User: What is the target, and where is its binding site? These are the sequences.

Target: MSAEVMEFTFHHIGLACKSLAAEIKTHESLGYVVEGAPFHDPIQQINGIFIVHGPMRIELIEPAGDHSPVLNILARGIKMYHQCFECLDIHKSISDLEAQGAHTIVEPTPAVAFGGRPISFLMLRTRLIVELIQR

Starting binder: MDVEEAKRAIEEYEERLGEISEDDLDEIFEIMKKSREEVKAHGPSEEILELMRRARNLIFMYQVNR

In silico complex, binder last:
């Protein structure tokens, strides 16, 4: 792997919200536009949609089930709670991050938002939550 | 893994959401790791999957700047 091929490429920031529609309207006032169609992920128990403004991509995420992890995030008043990166080899990336002190939260699992591409969540040593998407 | 002991630990952490220590978080990740091993070895059970879901919810709540 050379310095010319980046292992991690920024994809989006995840933003928890109570309502996609309300959050879309708010962000449209700032110049964001919707990218793509809304989606439902029954594994994650969320509904989501992407919005973009220049280089910024935000995944708006609302709970869609009583067991959604987003419910507890919202109860704490947190909105932006993770960053997401595409990676060349998700299993290798997980192994490398764990060697640096990260812990896997969600092992690789297909994600509807990305056409079934595997995603994973980890907590880094510094307590940042990151999502990985298999390129 | 002692599943009843793990369930009780998770219940206690759920009652203390704003007070979870770094040592508590380490235990939650150990419960997750052992649960994954149990699923790999013996297949999923409703009890183990629910335990893992509850543990993930706790981890997602844990604030980076605590």
């Amino acid at each position: 792997m050379s310095a010319e091929v980046m292992e991690f490429t920024f994809h989006h920031i995840g933003l928890a919200c109570k309502s996609l529609a309300a959050e879309i309207k708010t962000h449209e006032s700032l110049g964001y536009v919707v990218e793509g169609a809304p989606f439902h992920d029954p594994i994650q128990q969320i509904n989501g949609i992407f919005i973009v403004h220049g280089p910024m991509r935000i995944e708006l995420i609302e709970p869609a089930g009583d067991h959604s992890p987003v419910l507890n995030i919202l109860a704490r008043g947190i909105k932006m709670y993770h960053q997401c990166f595409e990676c060349l080899d998700i299993h290798k990336s997980i192994s490398d991050l764990e060697a640096q002190g990260a812990h896997t939260i969600v092992e690789p699992t297909p994600a509807v938002a990305f056409g079934g591409r595997p995603i994973s969540f980890l907590m880094l040593r510094t307590r940042l939550i990151v999502e990985l998407i298999q390129r | 893994m002692d599943v009843e002991e793990a369930k009780r630990a998770i219940e206690e952490y759920e009652e203390r959401l704003g007070e979870i220590s770094e040592d508590d978080l380490d235990e939650i990740f150990e419960i997750m790791k052992k649960s994954r091993e149990e699923v790999k070895a013996h297949g999923p059970s409703e009890e183990i999957l629910e335990l893992m879901r509850r543990a993930r919810n706790l981890i997602f709540m844990y604030q980076v700047n605590r």

Reply: The target is a VOC family protein from Paenibacillaceae, and the binder is a 66-residue helical miniprotein. The site spans several target strands, including the stretch from H103 to V106, along with a neighbouring loop and helix running from H67 to R76. All structures and changes in binding here are computed, not measured.

User: The first round puts E22→P in the binder's helix 2 and I59→R in helix 3. Better binder, worse, or equivalent?

Reply: The starting design has no reliable placement on the target, so neither old residue has assignable contacts. The prediction is a worse binder, also without a reliable placement. Proline can disturb a helix and arginine puts charge in a hydrophobic position, so either could be responsible.

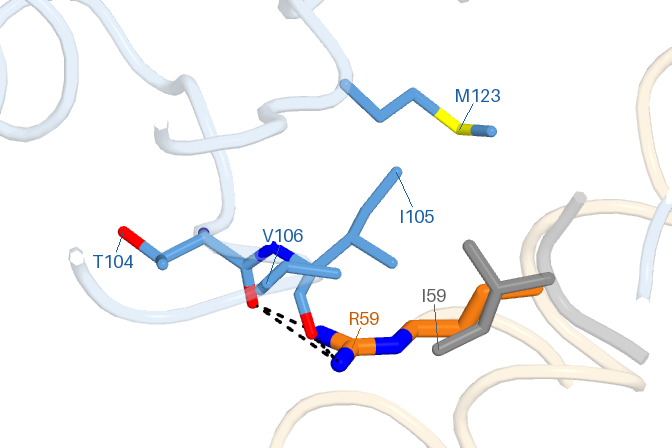
Binder replacement I59→R near target I105 and M123, with the old side chain gray, the new one orange and target residues blue. These views use one predicted model apiece and draw its polar contacts as dashes; the description keeps to bonds found in a majority of the models.

User: Were the binder to carry S35→A in helix 2, how would it fare?

Reply: S35 has no known partner. The variant is predicted to be on par with the start, and its position stays uncertain. Alanine favors helices, but that apparently matters little here.

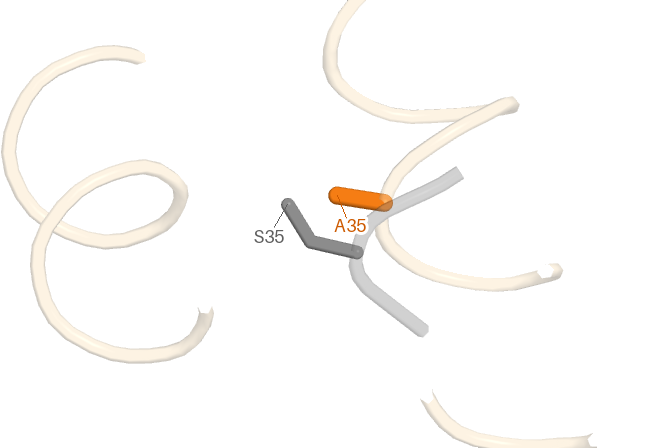
Binder replacement S35→A, with no target residue close enough to draw.

User: Is a variant with R53→I and R56→Y, both in helix 3, a stronger binder?

Reply: Neither arginine can be matched to a target residue yet. The variant is predicted to be weaker. It removes two positive charges, but with no dependable model of the complex, the cause is unclear.

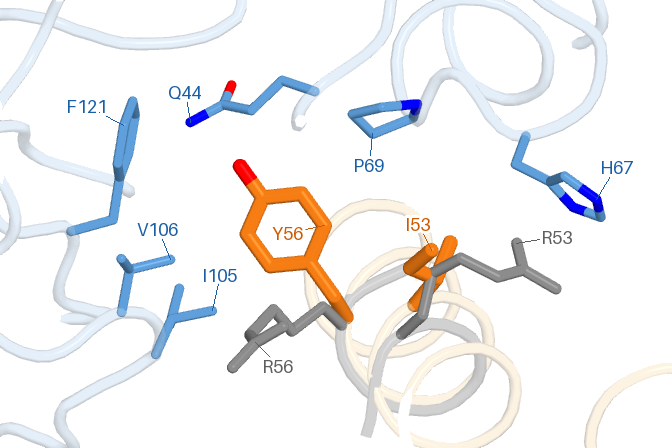
Binder replacements R53→I and R56→Y near target H67, P69 and I105.

User: Would E22→Q, R56→H and V64→A, the last near the end of helix 3, make binding worse or better?

Reply: The old contacts are again unknown. Worse, by prediction, and the binder still does not settle. Lost charge or lost hydrophobic surface could each contribute.

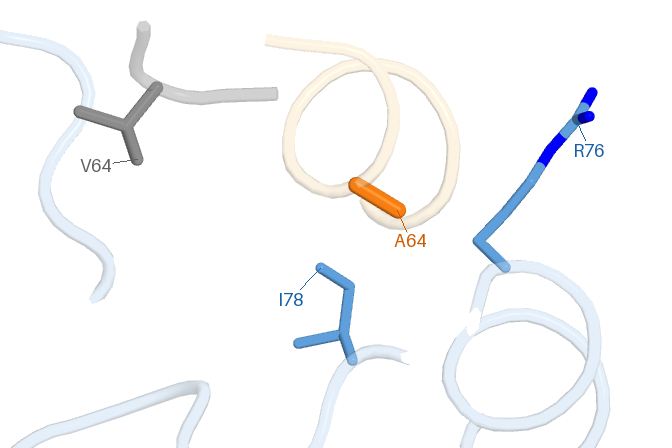
Binder replacement V64→A near target R76 and I78, with the old binder laid onto the new pose.

User: Sort G18→Y, in a loop, with M32→N in helix 2 and R56→Y: stronger, weaker, or no change?

Reply: None of the three has an established partner. The prediction is essentially no change. Since neither design docks convincingly, this says little about what these positions tolerate.

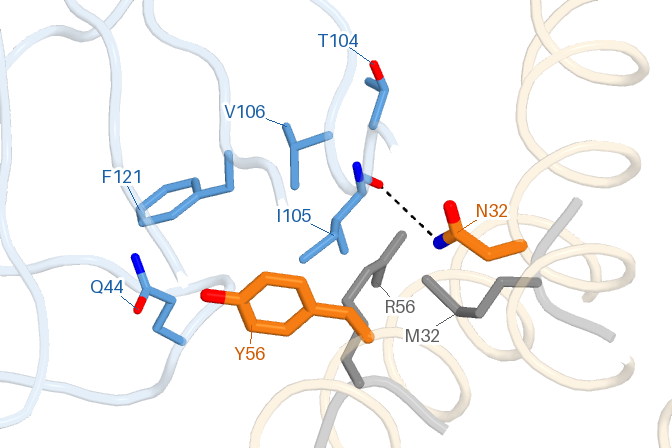
Binder replacements M32→N and R56→Y near target I105, V106 and F121.

User: Do E22→I, R36→K and R53→Q improve recognition of the target?

Reply: What these residues touch is unresolved. Predicted recognition worsens, and there are no trustworthy contacts to explain why. The starting sequence remains the best design so far.

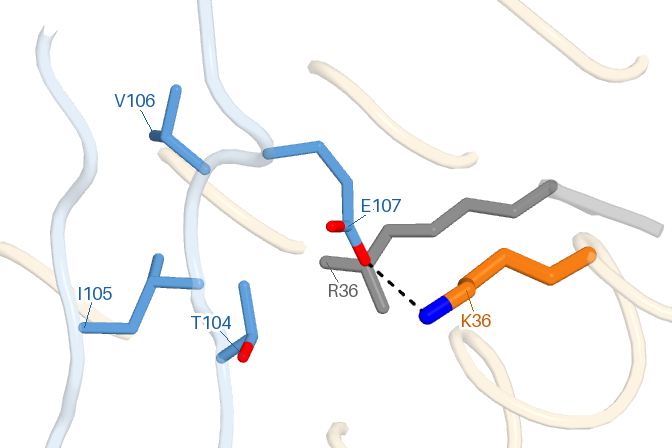
Binder replacement R36→K near target T104, I105 and E107.

User: Evaluate F29→Y in helix 2 together with V64→Y.

Reply: Both old side chains are hydrophobic, with no identifiable partners. The result is a worse predicted binder, still unplaced. The added hydroxyls or bulk may be hard to accommodate, though that is conjecture.

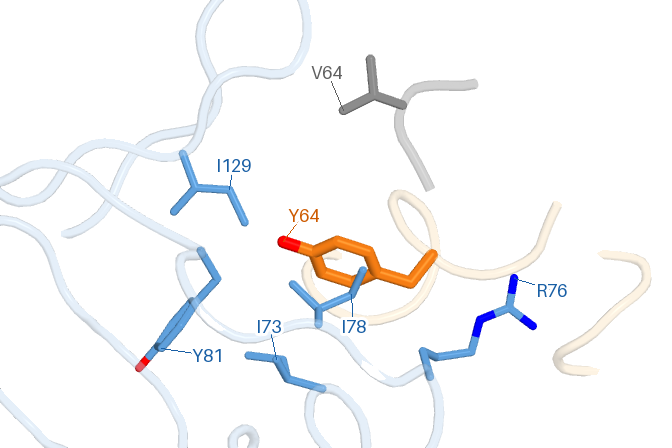
Binder replacement V64→Y near target I73, R76 and Y81, with the old binder laid onto the new pose.

User: How would the binder fare with G18→D in the loop, plus N57→D and M61→L in helix 3?

Reply: These residues have no defined contacts beforehand. The variant is predicted to do better, and it adopts a well-defined position. Binder D18 forms a salt bridge with target R76, D57 hydrogen-bonds to target N72, and L61 rests against both N72 and R76.

Together they may anchor the binder on the target helix, pairing its positive charge with a negative one and covering the adjacent surface. No single replacement can take the credit. All three carry forward as the best design so far.

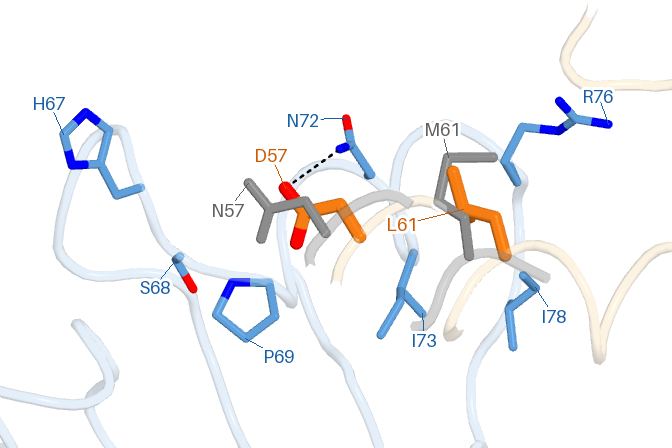
Binder replacements N57→D and M61→L near target P69, N72 and R76.

User: Loop residue L17 only grazes target R76. Is the L17→M variant stronger?

Reply: No, it is predicted to be equivalent and is not kept. Methionine grazes R76 too, which may be why so little changes. Elsewhere, binder D57 loses its hydrogen bond to target N72, and binder Y62 leaves target M123.

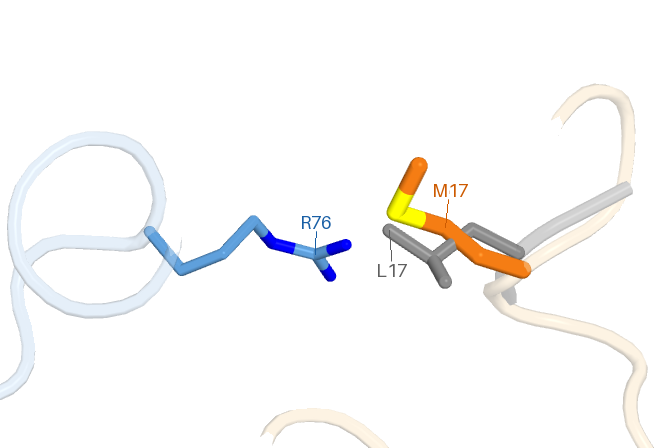
Binder replacement L17→M beside target R76.

User: Binder R36 forms a salt bridge with target E107, leans on T104 and hydrogen-bonds to the backbone of T104 and I105. Binder F60 sits among target P69, Y81, I105, F121 and I129, while L61 lies against N72 and R76. Would R36→Q, F60→W and L61→E make binding worse or better?

Reply: Far worse in the prediction, and the defined binding position disappears. Glutamine cannot form the salt bridge, tryptophan may overfill the hydrophobic pocket, and glutamate puts charge where leucine supplied packing. Their separate costs are unknown.

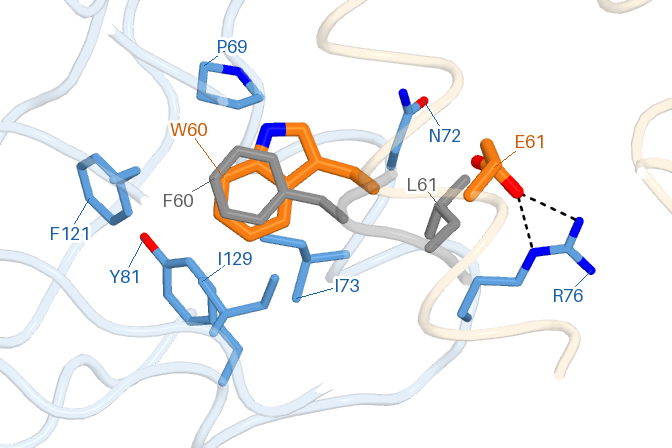
Binder replacements F60→W and L61→E near target R76, Y81, F121 and I129.

User: Binder Q63, in helix 3, contacts target I129, and L17 still grazes R76. Which bin suits L17→M with Q63→S?

Reply: Stronger predicted binder, and both replacements enter the best design so far. S63 keeps the I129 contact and adds a hydrogen bond to the backbone of target R127. M17 has no consistent contact, and binder Y62 loses target M123.

Because L17→M alone made little difference, serine is the likelier source of the gain. Its short side chain may let the helix approach the target strand closely enough to hydrogen-bond.

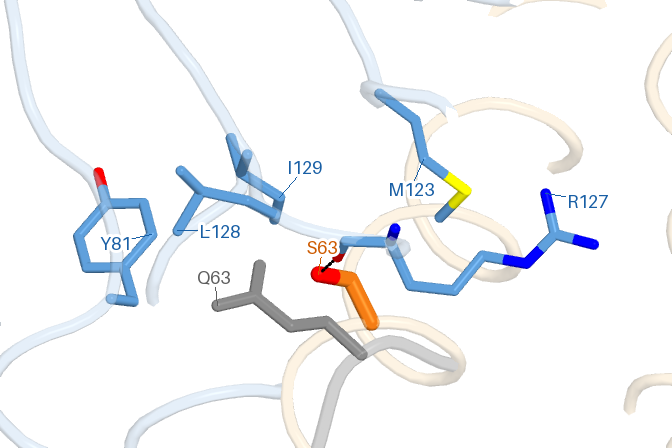
Binder replacement Q63→S near target R127, L128 and I129.

User: Binder L25, in helix 2, brushes target M123 and R127, and D57 now only brushes P69 and N72. R36 retains its E107 salt bridge and backbone hydrogen bonds. Do L25→A, R36→M and D57→F improve recognition?

Reply: No, predicted recognition worsens greatly, and the binder can no longer be placed with confidence. Methionine lacks arginine's charge and hydrogen-bond donors, making it a plausible cause. Shrinking L25 or adding a ring at position 57 could also hurt.

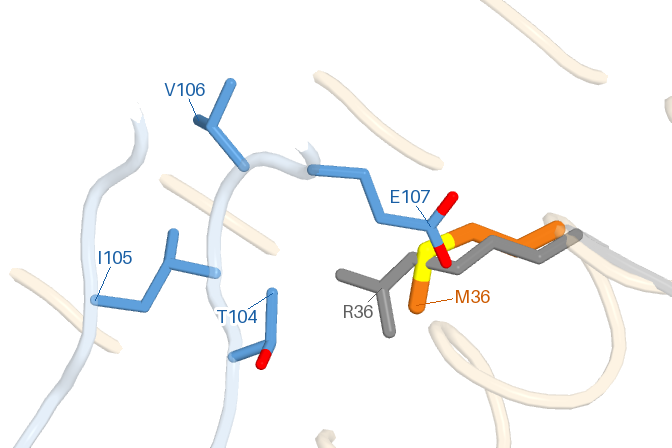
Binder replacement R36→M near target T104, I105 and E107.

User: Binder E22 makes a salt bridge with target R127, while K33 in helix 2 has no regular partner. Binder R56 hydrogen-bonds to the backbone of target H67 and lies against P69, I105 and V106. Evaluate E22→D, K33→H and R56→F.

Reply: A much worse predicted binder, with no dependable placement. Aspartate may be too short to reach R127, and a phenylalanine side chain cannot donate a hydrogen bond. This round cannot separate those effects from that of K33→H.

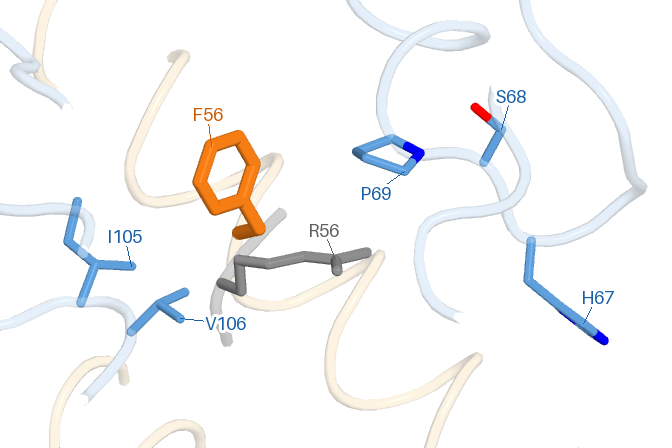
Binder replacement R56→F near target H67, P69, I105 and V106.

User: Binder F29 presses against target H103, I105 and M123. How would F29→L fare?

Reply: Far better than the best design so far, according to the prediction, so it carries forward. Leucine keeps H103 and M123 but gives up I105. Binder M17 now packs against target R76, L25 settles against M123, and D26 gains a salt bridge with R127. Binder R36 loses its backbone hydrogen bonds, and V64 leaves target I78.

The smaller hydrophobic side chain probably lets helix 2 seat more snugly. The fit of its neighbours seems to outweigh the lost contacts.

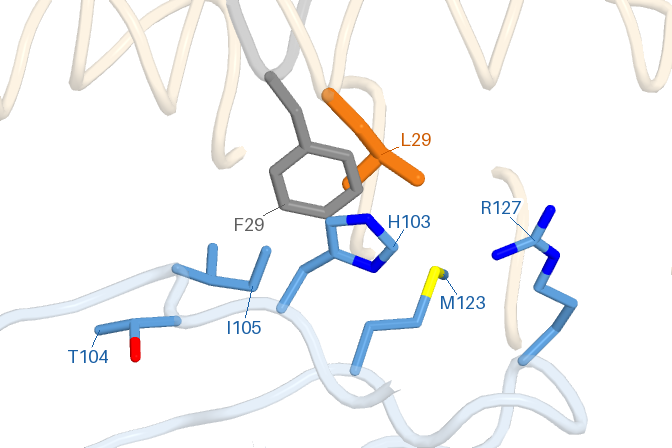
Binder replacement F29→L near target H103, I105 and M123.

User: Binder D18 holds its salt bridge with target R76, and D57 lightly touches P69 and N72. Is a variant with D18→M and D57→N stronger?

Reply: No, it is predicted to be far weaker, and its position becomes uncertain. Both replacements remove a negative charge. Losing the salt bridge is the more obvious explanation, although a role for D57 cannot be excluded.

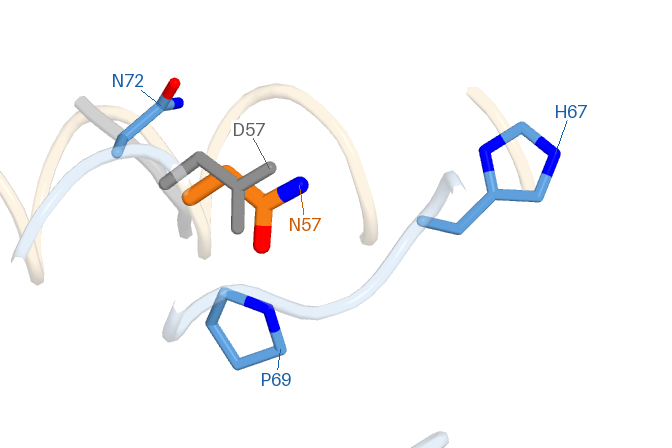
Binder replacement D57→N near target H67, P69 and N72.

User: Binder S63 touches target I129 and hydrogen-bonds to the R127 backbone. Would S63→F make binding worse or better?

Reply: Much worse, as modelled. The ring reaches target Y81, R127, L128 and I129, but the hydrogen bond is gone. Binder V64 shifts from target Y81 toward R76 and K79, and N65 gains a hydrogen bond to R76. Binder M17 and Y62 lose R76 and R127, respectively.

The bulk probably pushes this end of the helix out of place. That fits serine also appearing preferable to the longer glutamine.

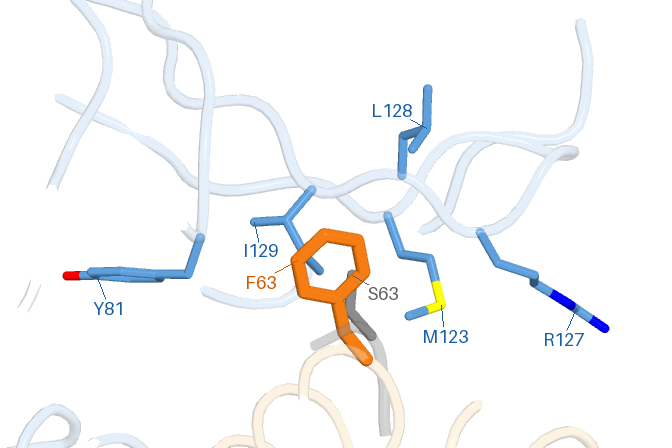
Binder replacement S63→F near target Y81, R127, L128 and I129.

User: Binder I59 rests on target I105 and M123. Sort I59→L: stronger, weaker, or no change?

Reply: A far weaker predicted binder. Leucine touches the same two residues. Binder F60, S63 and V64 gain contacts with target I73, the I129 backbone and I78, respectively. Meanwhile, binder L29 loses target M123, L61 loses N72, and V64 loses I73.

These exchanges do not clearly explain so large a drop. Isoleucine branches closer to the backbone, and that shape may suit this spot better.

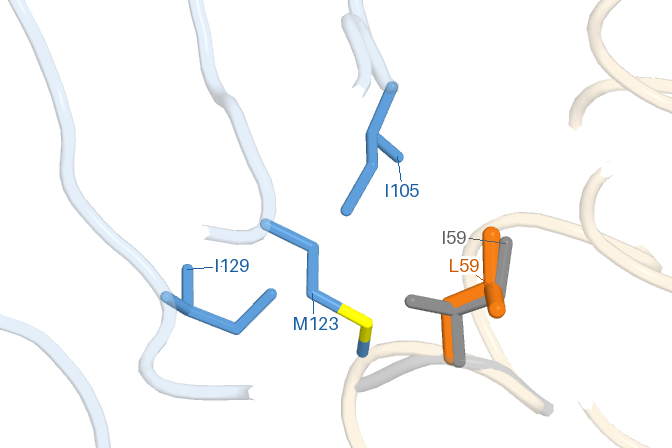
Binder replacement I59→L near target I105, M123 and I129.

User: Which design is best overall?

Reply: The one carrying L17→M, G18→D, F29→L, N57→D, M61→L and Q63→S. It is predicted to bind far better than the start, with a confidently modelled interface.

Its sequence is: MDVEEAKRAIEEYEERMDEISEDDLDEILEIMKKSREEVKAHGPSEEILELMRRARDLIFLYSVNR

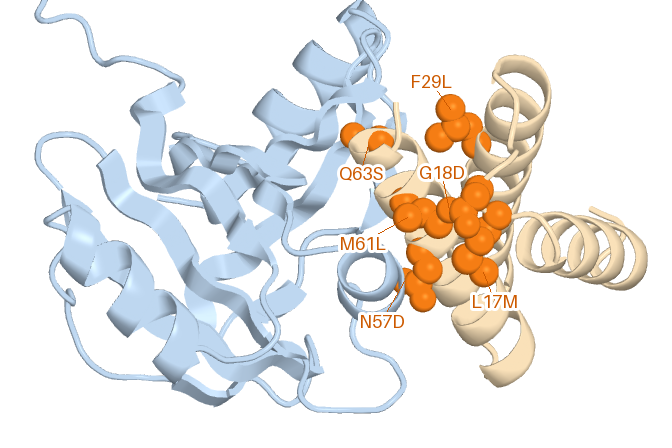
The whole final complex, with the target pale blue, the binder pale orange and side chains that differ from the start as orange spheres.

User: What does this target want from a binder?

Reply: The predictions favor a closely fitted hydrophobic centre. Binder F60 fills the pocket around target Y81, F121 and I129, while I59 and L29 cover I105, M123 and H103 between them. Binder L25 and M32 extend that patch, and M17, L61 and V64 lie against the target helix.

Around the centre, they favor complementary charges: binder D18 for target R76, E22 and D26 for R127, and R36 for E98 and E107. Binder R56 and the small S63 supply hydrogen bonds to the target backbone.

The clearest things to avoid, each shown by a single replacement, are phenylalanine at binder positions 29 and 63 and leucine at 59. The predictions also favor keeping D18, E22, R36, R56, F60 and L61, though that evidence comes from combined replacements and is less certain.